The target was threonine synthase, with the sequence MKLLMCLNCNDVFSLDMYEKGCSCGRSKGKYINQQLAEYTGEFALPLGFTNSSLIQAIKHQPNEGMGKEFTAFVIPKNCETFFKRF

The starting antibody Fv, numbered sequentially along each chain, was VH: EVQLVESGGGLVQPGGSLRLSCAASEFTLSNDHMSWVRQAPGKGLEWVSVIIVKGITSYADSVKGRFTISRDNSKNTLYLQMNSLRAEDTGVYYCARLDTDDNDYWGQGTLVTVSS VL: DIQMTQSPSSLSASVGDRVTITCQASQDRWFDVNWYQQKPGKAPKLLIFDTSVRATGVPSRFSASGSGTDFTFTISSLQPEDIATYYCHQTYGLRITFGQGTRLEIK

Predicted structure:
Amino acid sequence: MKLLMCLNCNDVFSLDMYEKGCSCGRSKGKYINQQLAEYTGEFALPLGFTNSSLIQAIKHQPNEGMGKEFTAFVIPKNCETFFKRF
Amino acid sequence: EVQLVESGGGLVQPGGSLRLSCAASEFTLSNDHMSWVRQAPGKGLEWVSVIIVKGITSYADSVKGRFTISRDNSKNTLYLQMNSLRAEDTGVYYCARLDTDDNDYWGQGTLVTVSS
Amino acid sequence: DIQMTQSPSSLSASVGDRVTITCQASQDRWFDVNWYQQKPGKAPKLLIFDTSVRATGVPSRFSASGSGTDFTFTISSLQPEDIATYYCHQTYGLRITFGQGTRLEIK
Repeated sequence: MKLLMCLNCNDVFSLDMYEKGCSCGRSKGKYINQQLAEYTGEFALPLGFTNSSLIQAIKHQPNEGMGKEFTAFVIPKNCETFFKRF
Repeated sequence: EVQLVESGGGLVQPGGSLRLSCAASEFTLSNDHMSWVRQAPGKGLEWVSVIIVKGITSYADSVKGRFTISRDNSKNTLYLQMNSLRAEDTGVYYCARLDTDDNDYWGQGTLVTVSS
Repeated sequence: DIQMTQSPSSLSASVGDRVTITCQASQDRWFDVNWYQQKPGKAPKLLIFDTSVRATGVPSRFSASGSGTDFTFTISSLQPEDIATYYCHQTYGLRITFGQGTRLEIK
């Protein structure tokens, strides 16, 4: 799943088929289709996570505390499916 | 010292075809998005087509169905196949890497003239 | 497609003048408008990206700003080497649009 973080306001949000923005308005993005997404902003940081790691975390949640971690990653500039508007 | 060198322009009759080439040096075309941008004589810039890393393509409405953008990774070369050419396709054709950070690259352009 | 309507079409100014070029988008934009300079006989060159960020090596006399549909490019003190045509530019949904251009001449 694709996420966008704004390094100016530290907001983290998921994308949709319509333009979404962070709290400060300096990072914005959207899906173009089911596989492809785009973003804009000087402070925008694209993130992703593996759905399988999230499913494992859901299945193995402790009864209390912060919960089970799952895997997220920072998306490189030249990502195949998530790119900065050019 | 990235260089983009366009070639394949020339004079062609309406309805004809041309294939433009853009040879890249000092970077790998398959790792980046690449565009064709054209400019009619004395007119402004007009985007023609883009190809991105996975080979997904997009075209201006004025050329969709007639032009095909592609690349050959073994030759590090971008192509524009232009079919069913019209007089309004006349112009200088640039290949470009339009980066979102301060790293844009443009070739010198190749002239396409569509005339009877 | 998002249309970019640029104004004025041409402009004549003296060295040292403040020059302002505007670009109006047909839909709201945010931080994804770029400005290009094209000198006569040359390929275009990026000056401003992310609406207001100068590209590396671009002199500080060049600036830009904007929000919503209205975007402005400014040369604070025009120099002889600034003779060029200037274009605004945006990308949305893998479709790219340039403004029609502003030809700048020095008196």

All structures and binding outcomes below were predicted computationally rather than measured.

## Mutant 1

Next to the starting design, the VL L94->Q, I96->F mutant was predicted to bind the target worse. In the parent, both CDR-L3 residues lay against target F86, and VL L94 also met target F83. The mutant could not be placed reliably. A polar amide and a bulkier ring may have suited this hydrophobic patch poorly, and neither was kept.

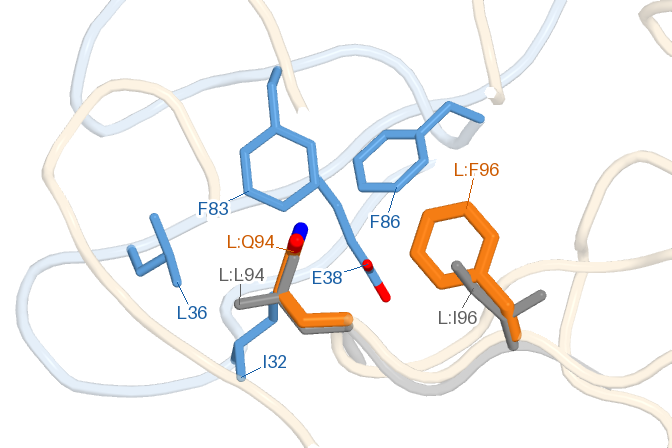
VL L94->Q and I96->F overlaid on the parent's pose, with old side chains gray, new ones orange, and target I32, L36, E38, F83 and F86 blue. Each close-up shows one of several predicted models, with close polar atoms joined by dashes; the text goes by what most predictions agree on, which may be fewer bonds.

## Mutant 2

Combining VL N34->D with VL I96->L gave a looser predicted binder than the parent, which was retained. VL N34 in CDR-L1 had only grazed target F86, whereas VL I96 had rested against it. No dependable structure emerged, but a new charge near that ring or a change in aliphatic branching could have disturbed the fit.

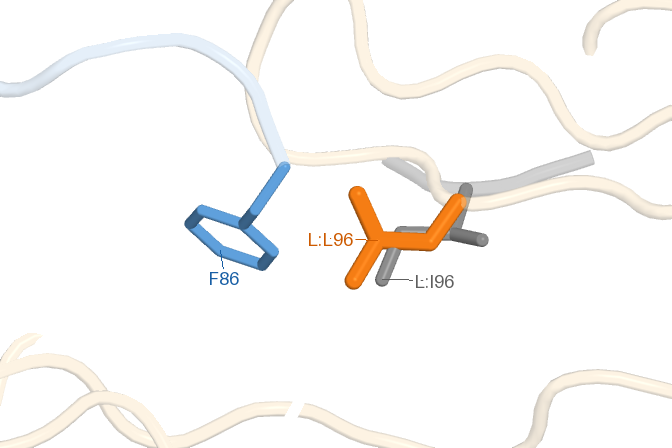
VL I96->L overlaid on the parent's pose, beside target F86.

## Mutant 3

VH D32->Q and D99->A together left predicted binding about unchanged. VH position 32, in CDR-H1, lost a faint contact with target N78. In CDR-H3, alanine gave up the salt bridge to target K77 and only brushed target R85 and F86, while VH H33 gained packing against target F83. The salt bridge thus appeared dispensable, or its loss was offset. The starting design remained the parent.

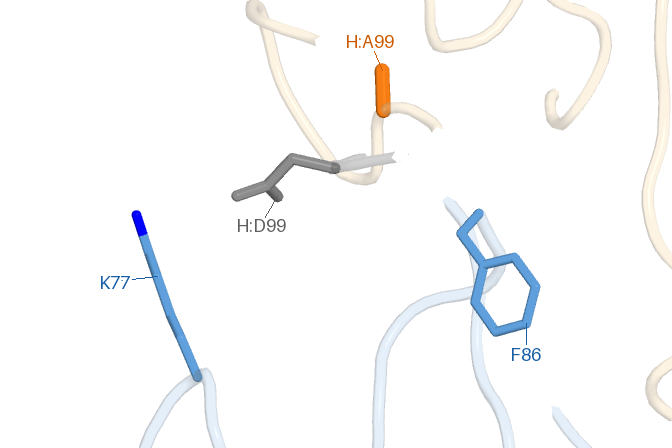
VH D99->A with target K77 and F86.

## Mutant 4

For VH D99->G with VL D32->L, binding was expected to fall, and the pair was discarded. The aspartates had formed salt bridges to target K77 and R85, respectively, and VL D32 in CDR-L1 had also touched target T40. The new contacts were uncertain. Since mutant 3 tolerated losing VH D99, leucine in a polar site was a plausible cause, although glycine might also have loosened CDR-H3.

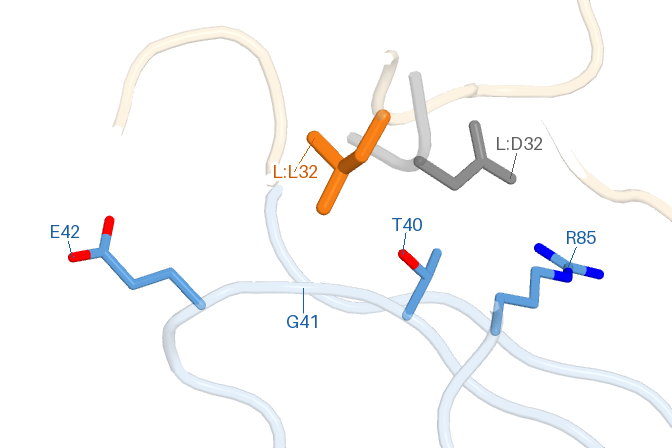
VL D32->L with target T40, G41, E42 and R85.

## Mutant 5

After VL W30->M and T91->S, predicted binding improved, and this mutant became the parent. In CDR-L1, methionine kept the tryptophan's packing against target E19 and K28, reached target K20, and hydrogen-bonded through its backbone to K28. In CDR-L3, serine stayed against target F86 but lost the hydrogen bond to its backbone.

Nearby, VL D32 switched its salt bridge from target R85 to K28, VL R29 no longer sat near the like charge of R85, and VL F31 left target R26. VH H33 and D101 gained packing against target F83 and K77, respectively. A flexible methionine may have let CDR-L1 settle among the target's long charged side chains, but neither mutation was tested alone.

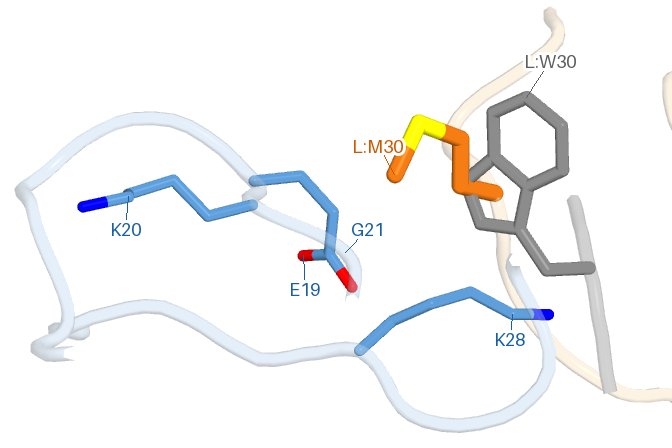
VL W30->M with target E19, K20, G21 and K28.

## Mutant 6

For the VH T100->L, VL S91->D mutant, computed binding strength shrank sharply, so the parent stood. Both original residues, in CDR-H3 and CDR-L3, had bordered target F86. No clear binding mode was found. Burying a carboxylate beside a phenyl ring is generally costly, and the larger leucine may have crowded the same site.

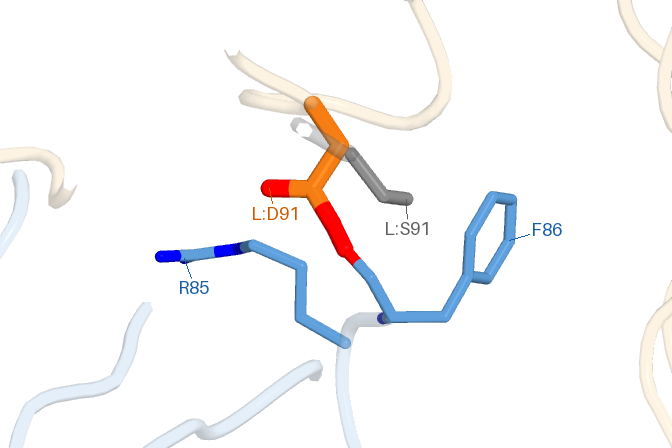
VL S91->D with target R85 and F86.

## Mutant 7

Compared with the parent, the VH I52->Y, I56->S mutant was predicted to bind far worse and was dropped. Both CDR-H2 isoleucines had covered target L36, with VH I52 also contacting target F83. The mutant's position was unresolved, but tyrosine may have been too large for this nonpolar surface, and serine too small and polar.

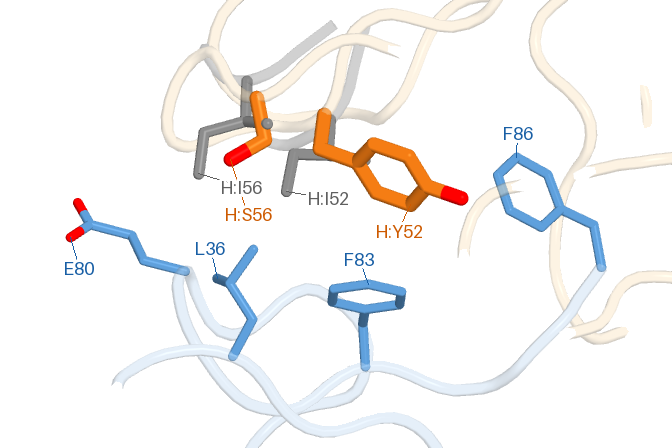
VH I52->Y and I56->S with target L36, E80, F83 and F86.

## Mutant 8

Pairing VH D32->R with VL D50->K produced a much looser predicted binder, which was not kept. In the parent, VH D32 hydrogen-bonded to target N78. VL D50, in CDR-L2, lay against target G41 and E42, bonded to the E42 backbone and formed a salt bridge with target K84. Although no reliable complex was obtained, charge reversal probably turned that last attraction into repulsion, and the arginine may have added to the cost.

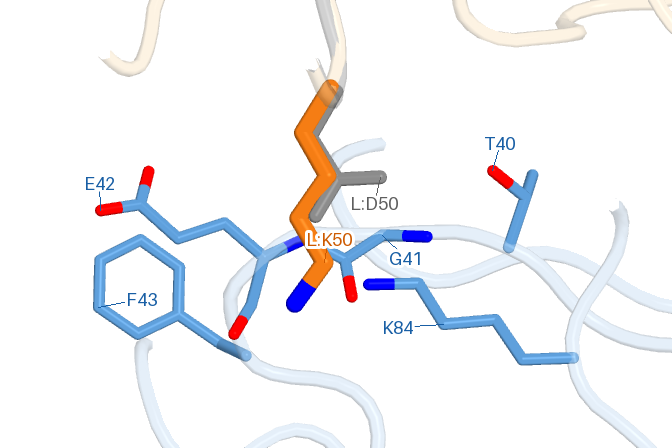
VL D50->K overlaid on the parent's pose, with target T40, G41, E42, F43 and K84.

## Mutant 9

VH K54->Y and D99->Q weakened modelled binding, leaving the parent in place. Tyrosine preserved the CDR-H2 contact with target E80, but glutamine lost the salt bridge to target K77 and scarcely reached target F86. Also lost were the VH D101 salt bridge to target K84 and the packing of VH H33 and VL D50 against target F83 and E42, respectively. Given mutant 3, these wider losses seemed a likelier explanation than the K77 bridge alone.

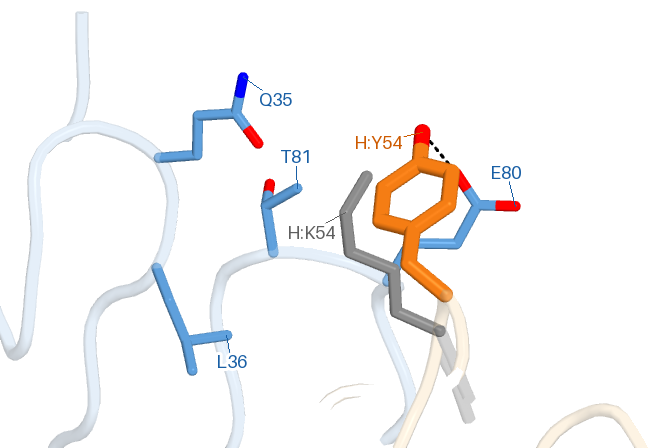
VH K54->Y with target Q35, L36, E80 and T81.

## Mutant 10

For VH V53->N with K54->G, binding was expected to hold roughly steady. Both CDR-H2 residues had leaned on target E80. Asparagine instead hydrogen-bonded to the backbone of target N78, glycine barely reached E80, and VH I52 gained contact with target F86. These exchanges may have balanced out, and the parent was not replaced.

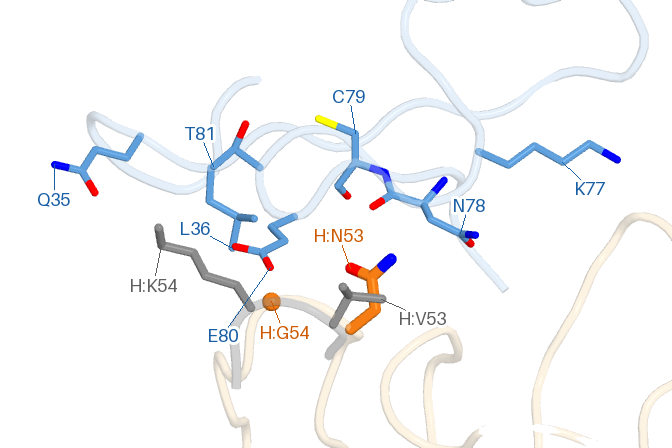
VH V53->N and K54->G with target L36, K77, N78, E80 and neighbouring residues.

## Mutant 11

After VH V50->W and VL D32->S, predicted binding was greatly reduced, and both were set aside. VH V50 in CDR-H2 had touched target F86. VL D32 had made a salt bridge to target K28 and hydrogen bonds to target T40 and the G41 backbone. The mutant had no well-defined placement. Tryptophan may have overfilled the space around F86, while a short, neutral serine could hardly reproduce the aspartate's network.

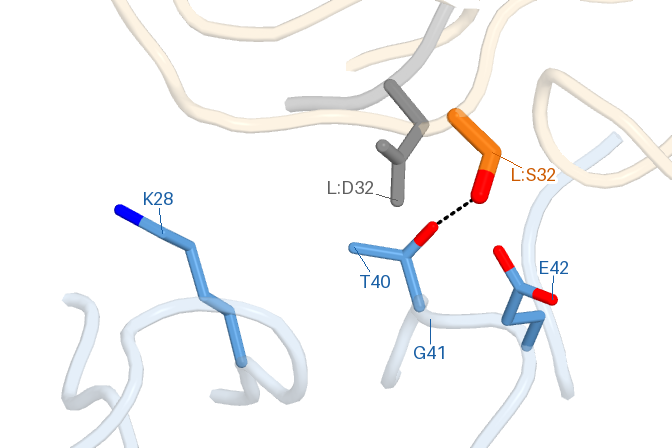
VL D32->S with target K28, T40, G41 and E42.

## Mutant 12

For the VH V53->I, VL L94->V mutant, computed binding strength persisted at about the same level, and the parent was kept. Isoleucine added target N78 to the existing E80 contact, whereas the shorter valine largely withdrew from target I32, F83 and F86. VH I52 traded target L36 for F86. Gains and losses from these conservative changes may have cancelled.

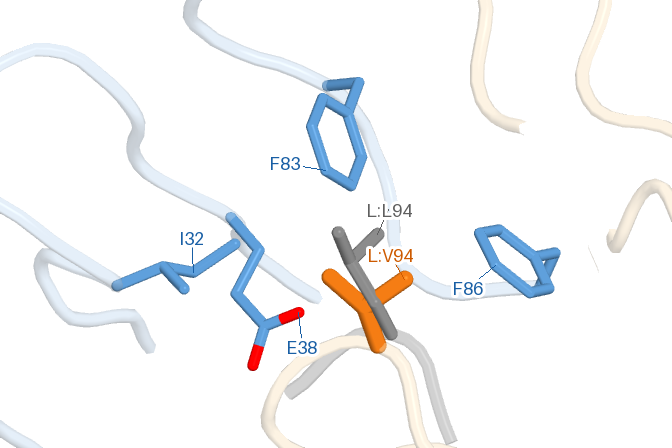
VL L94->V with target I32, E38, F83 and F86.

## Mutant 13

Relative to the parent, the VH K54->G, VL Y92->H mutant was predicted to bind better, and both mutations were carried forward. Glycine nearly abandoned target E80, while histidine in CDR-L3 kept packing against target K30 and R85 but not E19. VH I52 gained contact with target F86, and VL M30 lost its backbone hydrogen bond to target K28.

These contacts did not readily explain the gain. The same glycine had appeared in the neutral mutant 10, which hinted at a role for histidine, but its partner there differed and neither effect was isolated.

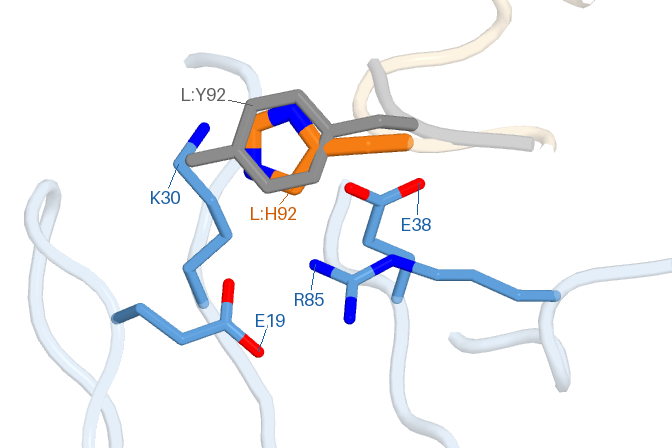
VL Y92->H with target E19, K30, E38 and R85.

## Mutant 14

Introducing VH L98->R and VL F31->I yielded a tighter predicted binder, which became the parent. Arginine in CDR-H3 packed against target F86 as leucine had. In CDR-L1, phenylalanine had only skimmed target K28 and R85, whereas isoleucine made a backbone hydrogen bond to K28.

VL N34 gained a hydrogen bond to the backbone of target F86, and VL H89 closed against that residue. Meanwhile, VH D32 lost its bond to target N78, and VL H92 its packing against target K30. A snugger enclosure of F86 may have outweighed these losses, though the credit could not be divided between the mutations.

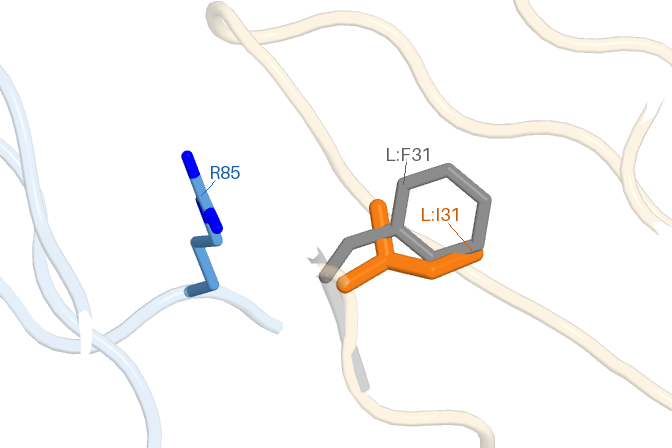
VL F31->I with target R85.

## Mutant 15

VL M30->S and D32->T greatly weakened predicted binding and were not adopted. VL M30 had spanned target E19, K20 and K28, with a backbone hydrogen bond to target R85, while VL D32 had held target K28, T40 and G41. No trustworthy arrangement was found for the mutant. Two small hydroxyl side chains presumably supplied neither the methionine's reach nor the aspartate's charge.

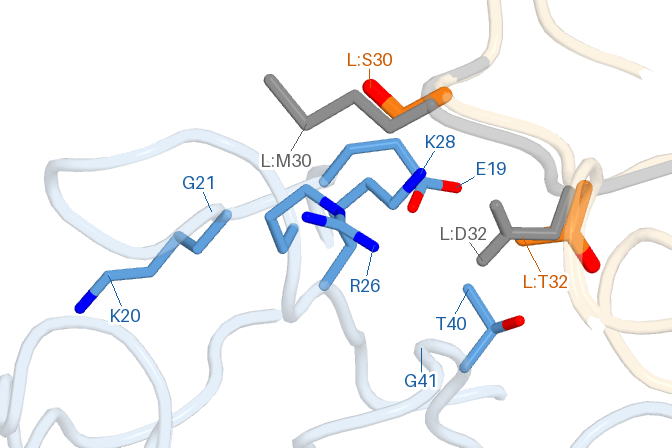
VL M30->S and D32->T overlaid on the parent's pose, with target E19, K20, K28, T40, G41 and nearby residues.

## Final design and target preferences

The best design was mutant 14, which carried VH K54->G and L98->R together with VL W30->M, F31->I, T91->S and Y92->H. It was predicted to bind far better than the starting design, and its interface was modelled with moderate confidence.

Its sequence was VH: EVQLVESGGGLVQPGGSLRLSCAASEFTLSNDHMSWVRQAPGKGLEWVSVIIVGGITSYADSVKGRFTISRDNSKNTLYLQMNSLRAEDTGVYYCARRDTDDNDYWGQGTLVTVSS VL: DIQMTQSPSSLSASVGDRVTITCQASQDRMIDVNWYQQKPGKAPKLLIFDTSVRATGVPSRFSASGSGTDFTFTISSLQPEDIATYYCHQSHGLRITFGQGTRLEIK

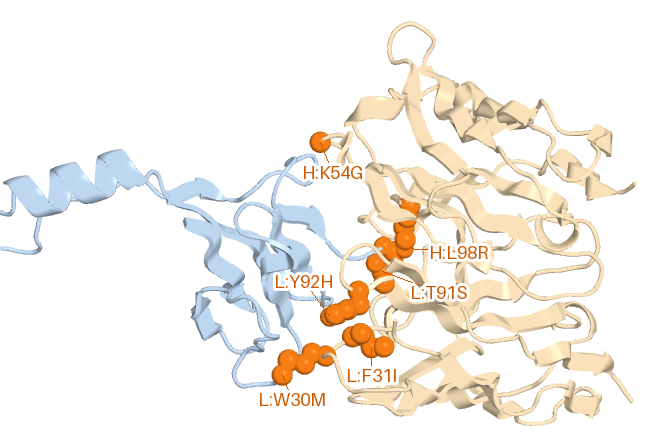
The final complex, with the target pale blue, the binder pale orange, and side chains that differ from the start shown as orange spheres.

The predictions favored a close-fitting pocket for target F86, lined by VH H33, V50, I52 and R98 and by VL H89, S91, L94 and I96. Medium-sized aliphatic residues at VH 52, VH 56 and VL 94 covered the adjoining patch of target I32, L36 and F83. Mutants that brought larger aromatics to VH 50, VH 52 or VL 96, or aspartate to VL 34 or VL 91, all fared worse.

Around this core, the predictions favored aspartates at VL 32 and VL 50, facing target K28 and K84 and the stretch from T40 to E42. Every mutant lacking either aspartate lost ground. A long, flexible nonpolar residue at VL 30, isoleucine at VL 31 and histidine at VL 92 accompanied gains, while VH 53, 54 and 99 tolerated some substitutions. Because mutations always came in pairs, these preferences remained inferences. Overall, the predictions favored keeping the two VL aspartates and enclosing target F86 without crowding it or adding negative charge beside it.